User: The target is an amidohydrolase from Mesorhizobium.

Target sequence: MSNFVLIENGVVVQSDRTGDQPGGFTAAPEEVCPGYLFDGQIFTAPDPSPPERPMVPKSVVQARIIEAGKMPDAYAALTQNAVYFARWFAPDRPEVYCDDPDAIQLVTALGLDPNAILAPA

Starting nanobody, numbered sequentially along the chain: DVQLVESGGGLVNPGGSLRLSCAASGRTFSTYLMGWFRQAPGKEREFVVAIDSDGFTDDAVSLEGRFTISRDNAKNTVYLQINSLRPEDTAVYYCASRRAGLLMLGLNARNMDYWGQGTLVTVSS

Co-folded model of the target and the binder:
Amino acid sequence: MSNFVLIENGVVVQSDRTGDQPGGFTAAPEEVCPGYLFDGQIFTAPDPSPPERPMVPKSVVQARIIEAGKMPDAYAALTQNAVYFARWFAPDRPEVYCDDPDAIQLVTALGLDPNAILAPA
Amino acid sequence: DVQLVESGGGLVNPGGSLRLSCAASGRTFSTYLMGWFRQAPGKEREFVVAIDSDGFTDDAVSLEGRFTISRDNAKNTVYLQINSLRPEDTAVYYCASRRAGLLMLGLNARNMDYWGQGTLVTVSS
């Protein structure tokens, strides 16, 4: 039941559970791990990060559209405007949000279910 | 909720120009696609022009580039510049919005989430 932590600028940055207290480490409750805050007396868990919106790879979306037999229609829609083409096929943006309203409209216009086509991988 | 208020409508002569404004309030303006639609008497509401959150625009081809949209995110305001006005441009002009996406698809009235009350533009014949 030995937890020793290293604290830098009020934040736990390391823990050691090997049984001996390393130099510069502080005794801590068992649940304390890196990321906890320390004010000099009390350890507190950090606030949780906000949930992220799920994304799906564009390649997975395309494969699902191909499997459904609708890729020629999707191609026509995505190439009707050079900006649409550039945004969809940008190599440094390989994912799209599952709830993207334009992706939903594209899939719906193909007669397909956005919940199936845009589901996370 | 997003609330949209149009202004700047009025009576203009053919060949004239007019600038409409749409003030947005409520949730984050900067993540919304903003658009202008119009409805002439006895006709369906039709798409005029839209601008997405990144500043890219798409306009109805039939309007021959006479309609230019711009946005000022600091003022939460969208503008419509109408040039070379014709009598057939007489309509109620509506500001509309929806959340921006990766593309600008489905720019029709049924896909817009929020609407202003409209401002009347009359071009004398």

All structures and effects on binding here are computational estimates, untested by experiment.

What does L102K do in the binder's CDR3?

Reply: Predicted binding is far weaker, with no reliable pose. Leu102 rests against the target's Arg87 and Trp88, while its backbone hydrogen-bonds to Arg87, Asp100 and Asp102. Lysine probably brings an unwelcome charge beside that arginine and tryptophan. The starting design remains the reference, the best so far.

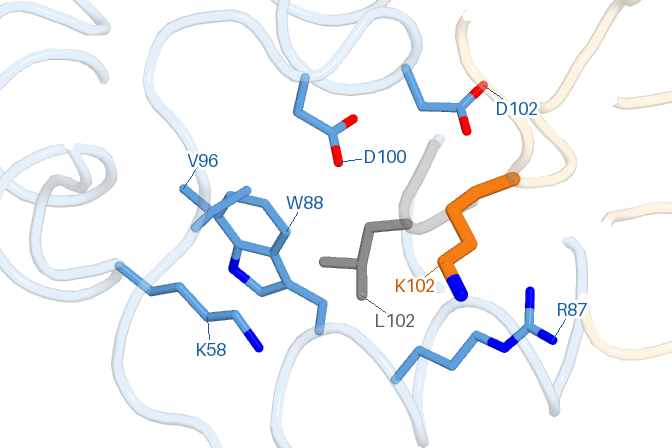
L102K overlaid on the reference pose near target Arg87 and Trp88, with the old side chain gray, the new one orange and target residues blue. Each close-up shows one of several predicted models, with close polar atoms joined by dashes; a bond that most other predictions lack is treated as absent in the text.

User: What about L103F, next door?

Reply: It is a better predicted binder and becomes the reference. Leu103 lies against the target's Tyr84 and Asp102. Phenylalanine keeps those contacts and the backbone hydrogen bond to Asp102, and also reaches Leu78 and Trp88. The larger ring seems to fill this hydrophobic patch more fully.

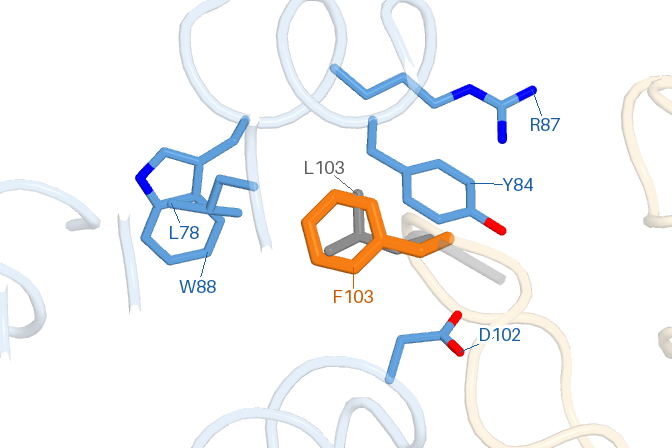
L103F with target Leu78, Tyr84, Trp88 and Asp102.

User: How does F56L+N111H fare, spanning CDR2 and CDR3?

Reply: Predicted binding is stronger, and both substitutions carry forward. Leu56 keeps phenylalanine's contact with target Val83 but loses the one with Arg87. His111, like the asparagine before it, only grazes target Gln105. These contacts don't explain the gain, and neither substitution can be credited alone.

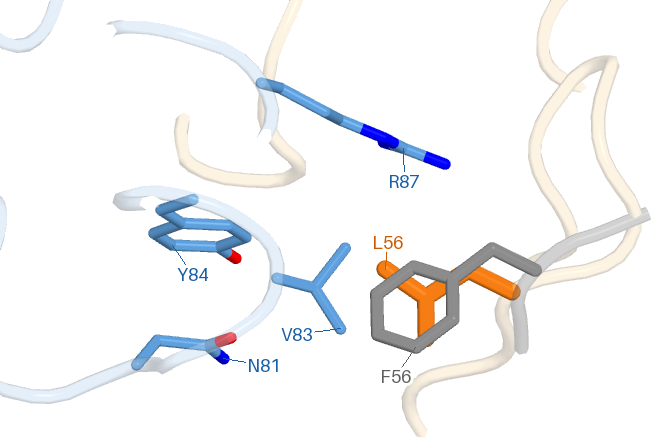
F56L with target Val83, Tyr84 and Arg87.

User: And L105N in CDR3?

Reply: This is a much poorer predicted binder, without a dependable placement. Leu105 nestles against the target's Tyr84, Gln105 and Leu106, and its backbone bonds to Asp102. A small polar amide probably cannot replace that hydrophobic packing.

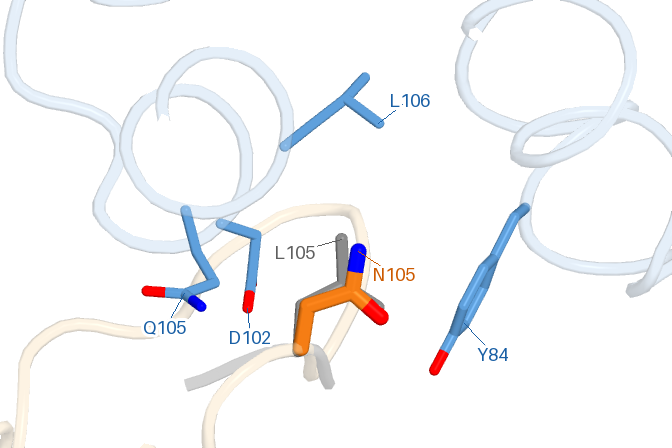
L105N overlaid near target Tyr84, Gln105 and Leu106.

User: What happens with L102Y?

Reply: Predicted binding is far weaker, and the pose becomes uncertain. In the current reference, Leu102 sits against target Trp88 and Val96. A rigid phenol ring may fit poorly there, disturbing the backbone hydrogen bonds this position makes.

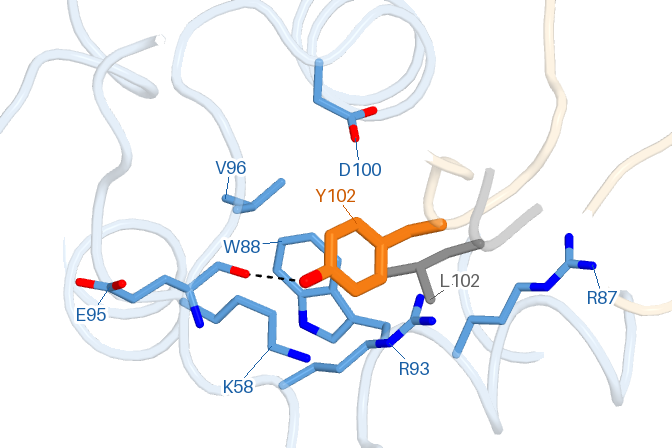
L102Y with target Arg87, Trp88, Val96 and Asp100.

User: Next, R98N+R99Q+L105R, all in CDR3?

Reply: The result is a far poorer predicted binder with no settled pose. Arg98 normally touches target Pro101 and forms a salt bridge with Asp102, which neutral asparagine cannot do. Gln99 would remove a like-charge pairing with target Arg53, but Arg105 puts a charge where leucine meets Tyr84 and Leu106. The individual effects can't be separated.

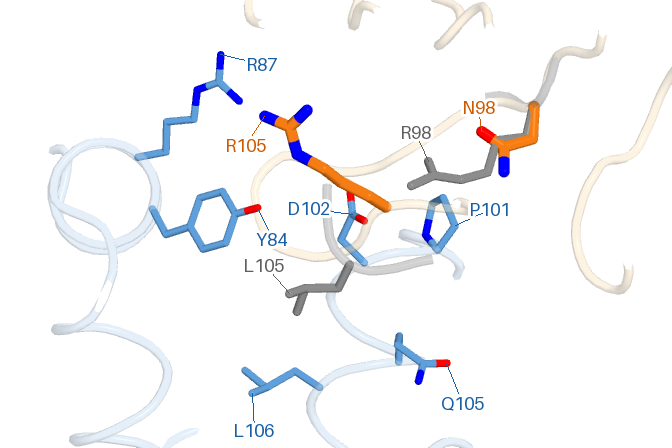
L105R+R98N overlaid near target Tyr84, Pro101, Asp102 and Leu106.

User: What does R99E+A100L+F103H give?

Reply: Much weaker predicted binding, with no trustworthy pose. Glu99 could in principle complement target Arg53. However, Leu100 adds bulk where alanine just brushes target Pro101, and His103 is smaller and more polar than the phenylalanine lying against Leu78, Tyr84 and Trp88. Losing that packing is one plausible cause.

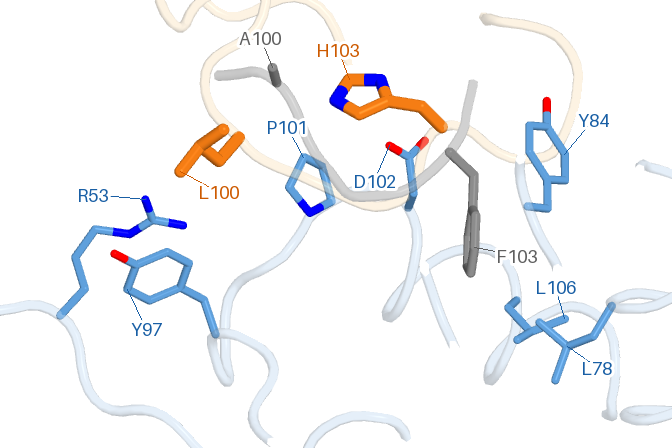
F103H+A100L overlaid near target Leu78, Tyr84 and Pro101.

User: And R98F+A100H+F103R?

Reply: It too is a much poorer predicted binder, and its placement is unclear. Phe98 cannot form the salt bridge to target Asp102, His100 adds a ring near Pro101, and Arg103 brings charge into the hydrophobic patch. Any of these could contribute.

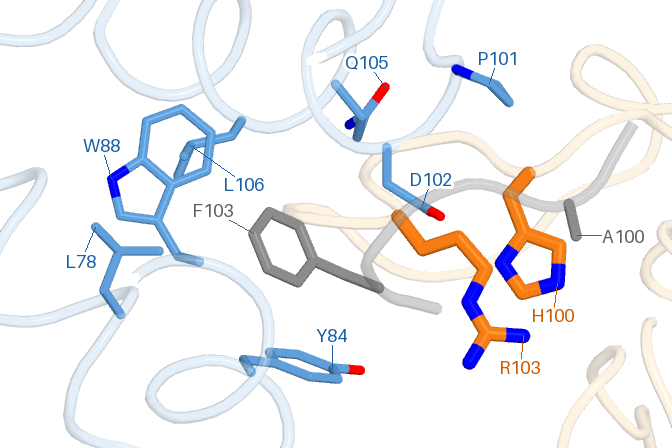
F103R+A100H overlaid near target Leu78, Tyr84, Trp88 and Pro101.

User: How about M104G+H111T in CDR3?

Reply: Predicted binding becomes far weaker, leaving no credible pose. Met104 hydrogen-bonds to target Tyr84 through its backbone, and His111 only skims Gln105. Glycine could still make that bond, so the contacts give no clear explanation, though its flexibility might loosen the loop.

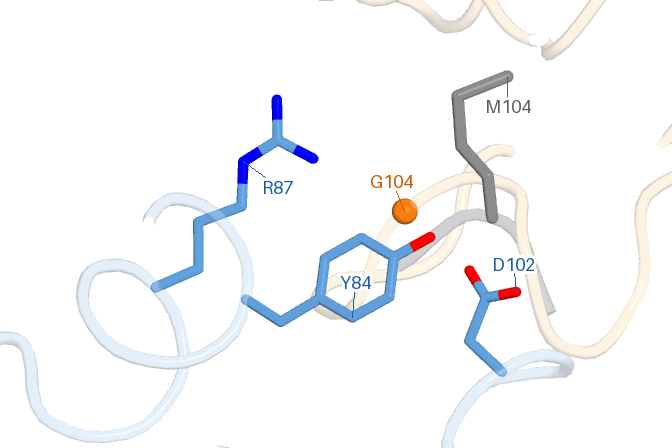
M104G overlaid near target Tyr84, Arg87 and Asp102.

User: What comes of R98W+A100W?

Reply: The pair makes a far poorer predicted binder that cannot be placed reliably. Trp98 gives up the charge that pairs with target Asp102, and two bulky rings near Pro101 may crowd the loop.

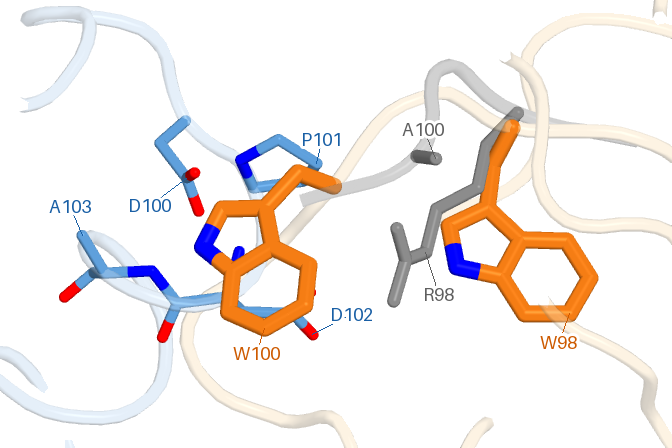
R98W+A100W overlaid near target Asp100, Pro101 and Asp102.

User: What about G101H, in the same loop?

Reply: Predicted binding is much weaker, with the pose unresolved. Gly101 makes a backbone hydrogen bond to target Asp102. That close approach may leave no room for a side chain, or may need a backbone shape that glycine adopts most easily.

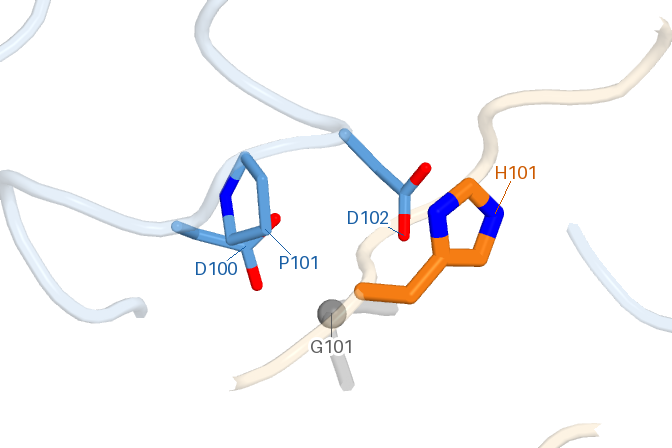
G101H overlaid near target Asp100, Pro101 and Asp102.

User: How does L56I+R99P+L102F do?

Reply: It is a far poorer predicted binder, lacking a convincing pose. Ile56 changes the branching beside target Val83, while Pro99 constrains the backbone and removes the side chain that meets Arg53. Phe102 puts a ring beside Trp88 and Val96, echoing the tyrosine result, though it isn't isolated here.

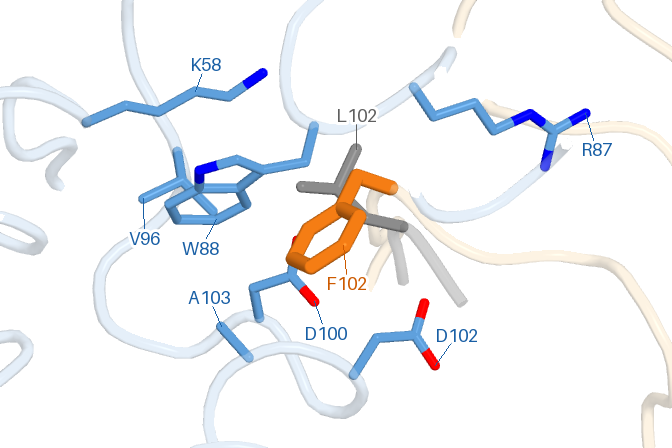
L102F with target Arg87, Trp88 and Val96.

User: And L56M+R99H?

Reply: Again predicted binding is much weaker, and no firm pose emerges. Methionine is a more flexible partner for target Val83 than leucine. Histidine should ease the repulsion with target Arg53, but may lose arginine's packing against it. Which matters more is unclear.

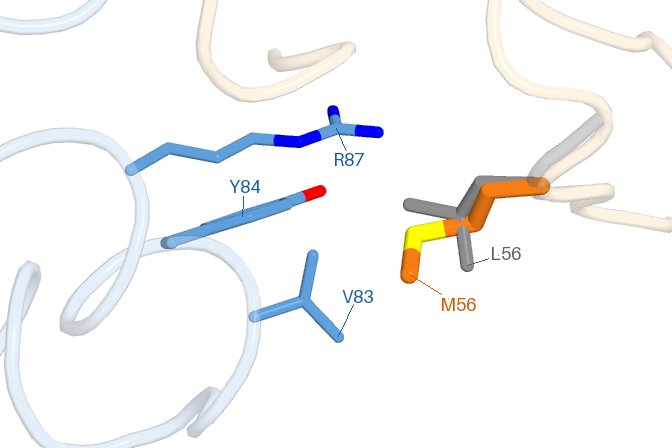
L56M overlaid near target Val83, Tyr84 and Arg87.

User: What does R99K do on its own?

Reply: Even this conservative substitution gives a far poorer predicted binder, with no reliable pose. Arg99 lies against target Arg53 despite their shared charge. Flat guanidinium groups can stack, which lysine cannot mimic. That inference fits the other replacements at 99 too, although each came with further substitutions.

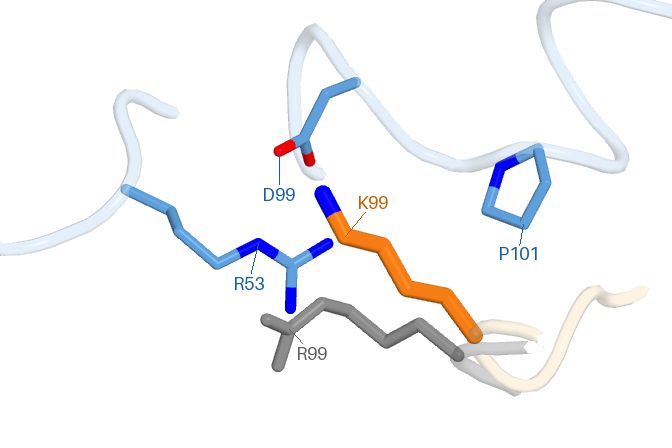
R99K overlaid near target Arg53, Asp99 and Pro101.

User: What about L102I?

Reply: Predicted binding is stronger, making this the new reference. Ile102 keeps the backbone bonds to the target's Arg87, Asp100 and Asp102. Its side chain stays on Trp88 but trades Val96 for Arg87 and Asp100, and elsewhere the binder's His111 settles against target Gln105. Set beside lysine and the aromatics, this suggests a site suited to compact aliphatic side chains.

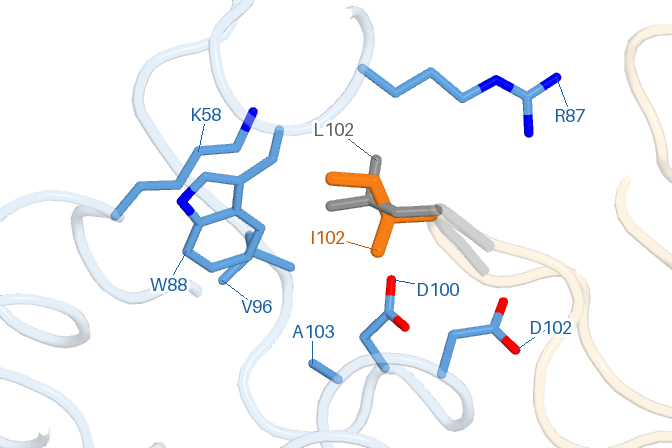
L102I with target Arg87, Trp88, Val96 and Asp100.

User: And A100Q?

Reply: Predicted binding is essentially unchanged, so the reference keeps alanine. Gln100 brushes target Pro101 as alanine does and adds only a faint touch on Arg87. The position seems to tolerate a flexible polar side chain without benefiting from it.

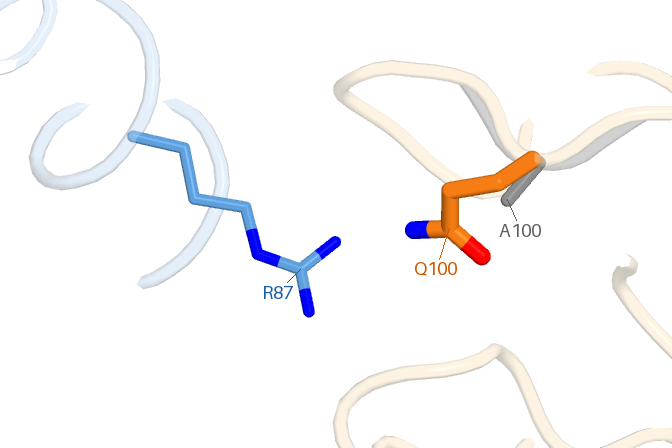
A100Q beside target Arg87, with the old binder overlaid on the new pose.

User: What does M112F do, later in CDR3?

Reply: It is a poorer predicted binder and is not kept. Neither methionine nor phenylalanine has a lasting target contact here, but neighboring His111 loses its packing on target Gln105. The ring may act indirectly by shifting the loop.

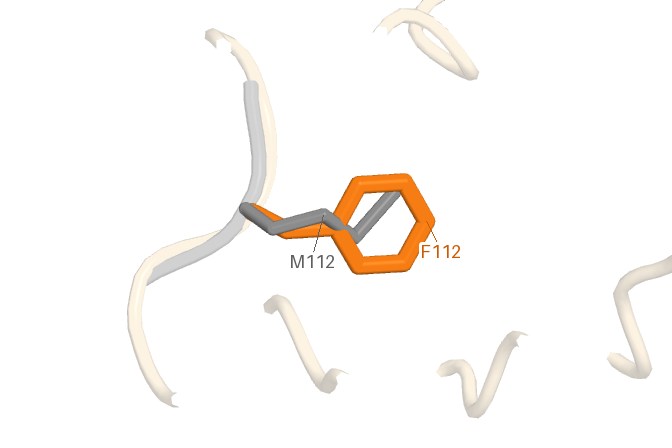
M112F, with the old binder overlaid on the new pose and no target residue close enough to draw.

User: How does Y32L+D54E+A100S fare, across all three CDRs?

Reply: This is a better predicted binder, and all three substitutions join the reference. In CDR2, Asp54 forms a salt bridge with target Arg87, and the longer Glu54 keeps it while also reaching Arg93. Position 32 in CDR1 has no persistent target contact before or after, and Ser100 grazes Pro101 just as alanine does. The extra salt bridge is the likeliest explanation, but no variant isolates it.

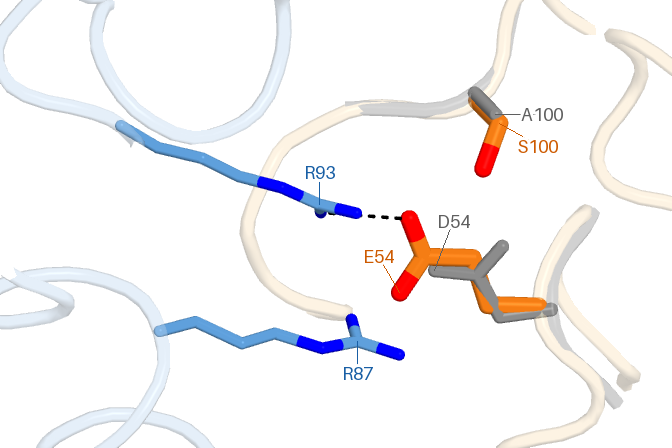
D54E+A100S with target Arg87 and Arg93.

User: Which design is best overall?

Reply: That latest reference, carrying Y32L+D54E+F56L+A100S+L102I+L103F+N111H. Its predicted binding is far stronger than the starting design's, and its interface is modeled with confidence.

Final sequence: DVQLVESGGGLVNPGGSLRLSCAASGRTFSTLLMGWFRQAPGKEREFVVAIDSEGLTDDAVSLEGRFTISRDNAKNTVYLQINSLRPEDTAVYYCASRRSGIFMLGLNARHMDYWGQGTLVTVSS

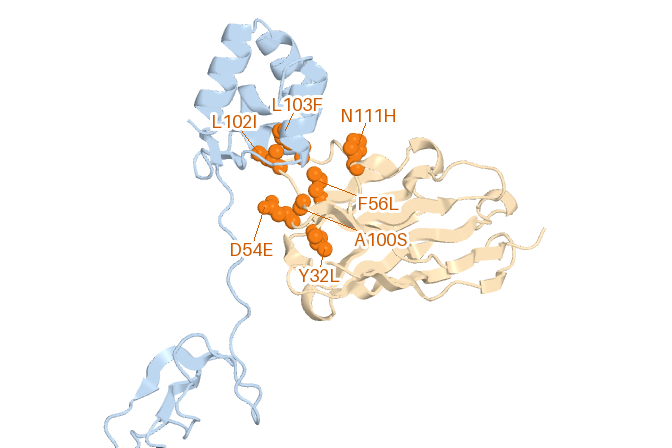
The whole final complex, with the target pale blue, the binder pale orange and side chains that differ from the start as orange spheres.

User: What does this target want from a binder?

Reply: The predictions favor a CDR3 whose residues 101 to 105 grip the target through backbone hydrogen bonds, mostly to Asp102, with others to Tyr84, Arg87 and Asp100. Along that stretch they favor glycine at 101, isoleucine at 102 against target Arg87 and Trp88, phenylalanine at 103 among Leu78, Tyr84 and Trp88, and leucine at 105 against Tyr84 and Leu106.

Around this core, the binder's Arg98 pairs with target Asp102, Arg99 lies against Arg53, and His111 packs on and hydrogen-bonds to Gln105. In CDR2, acidic side chains suit the target's arginines: Asp52 meets Arg87, and Glu54 meets both Arg87 and Arg93. Leu56 covers Val83 and, in the final model, Arg87.

The predictions argue against lysine or tyrosine at 102, asparagine at 105, histidine at 101, lysine at 99 and phenylalanine at 112. Replacing Arg98 or Met104, or putting a polar or charged residue at 103, also looks unfavorable, though that evidence comes only from combined substitutions.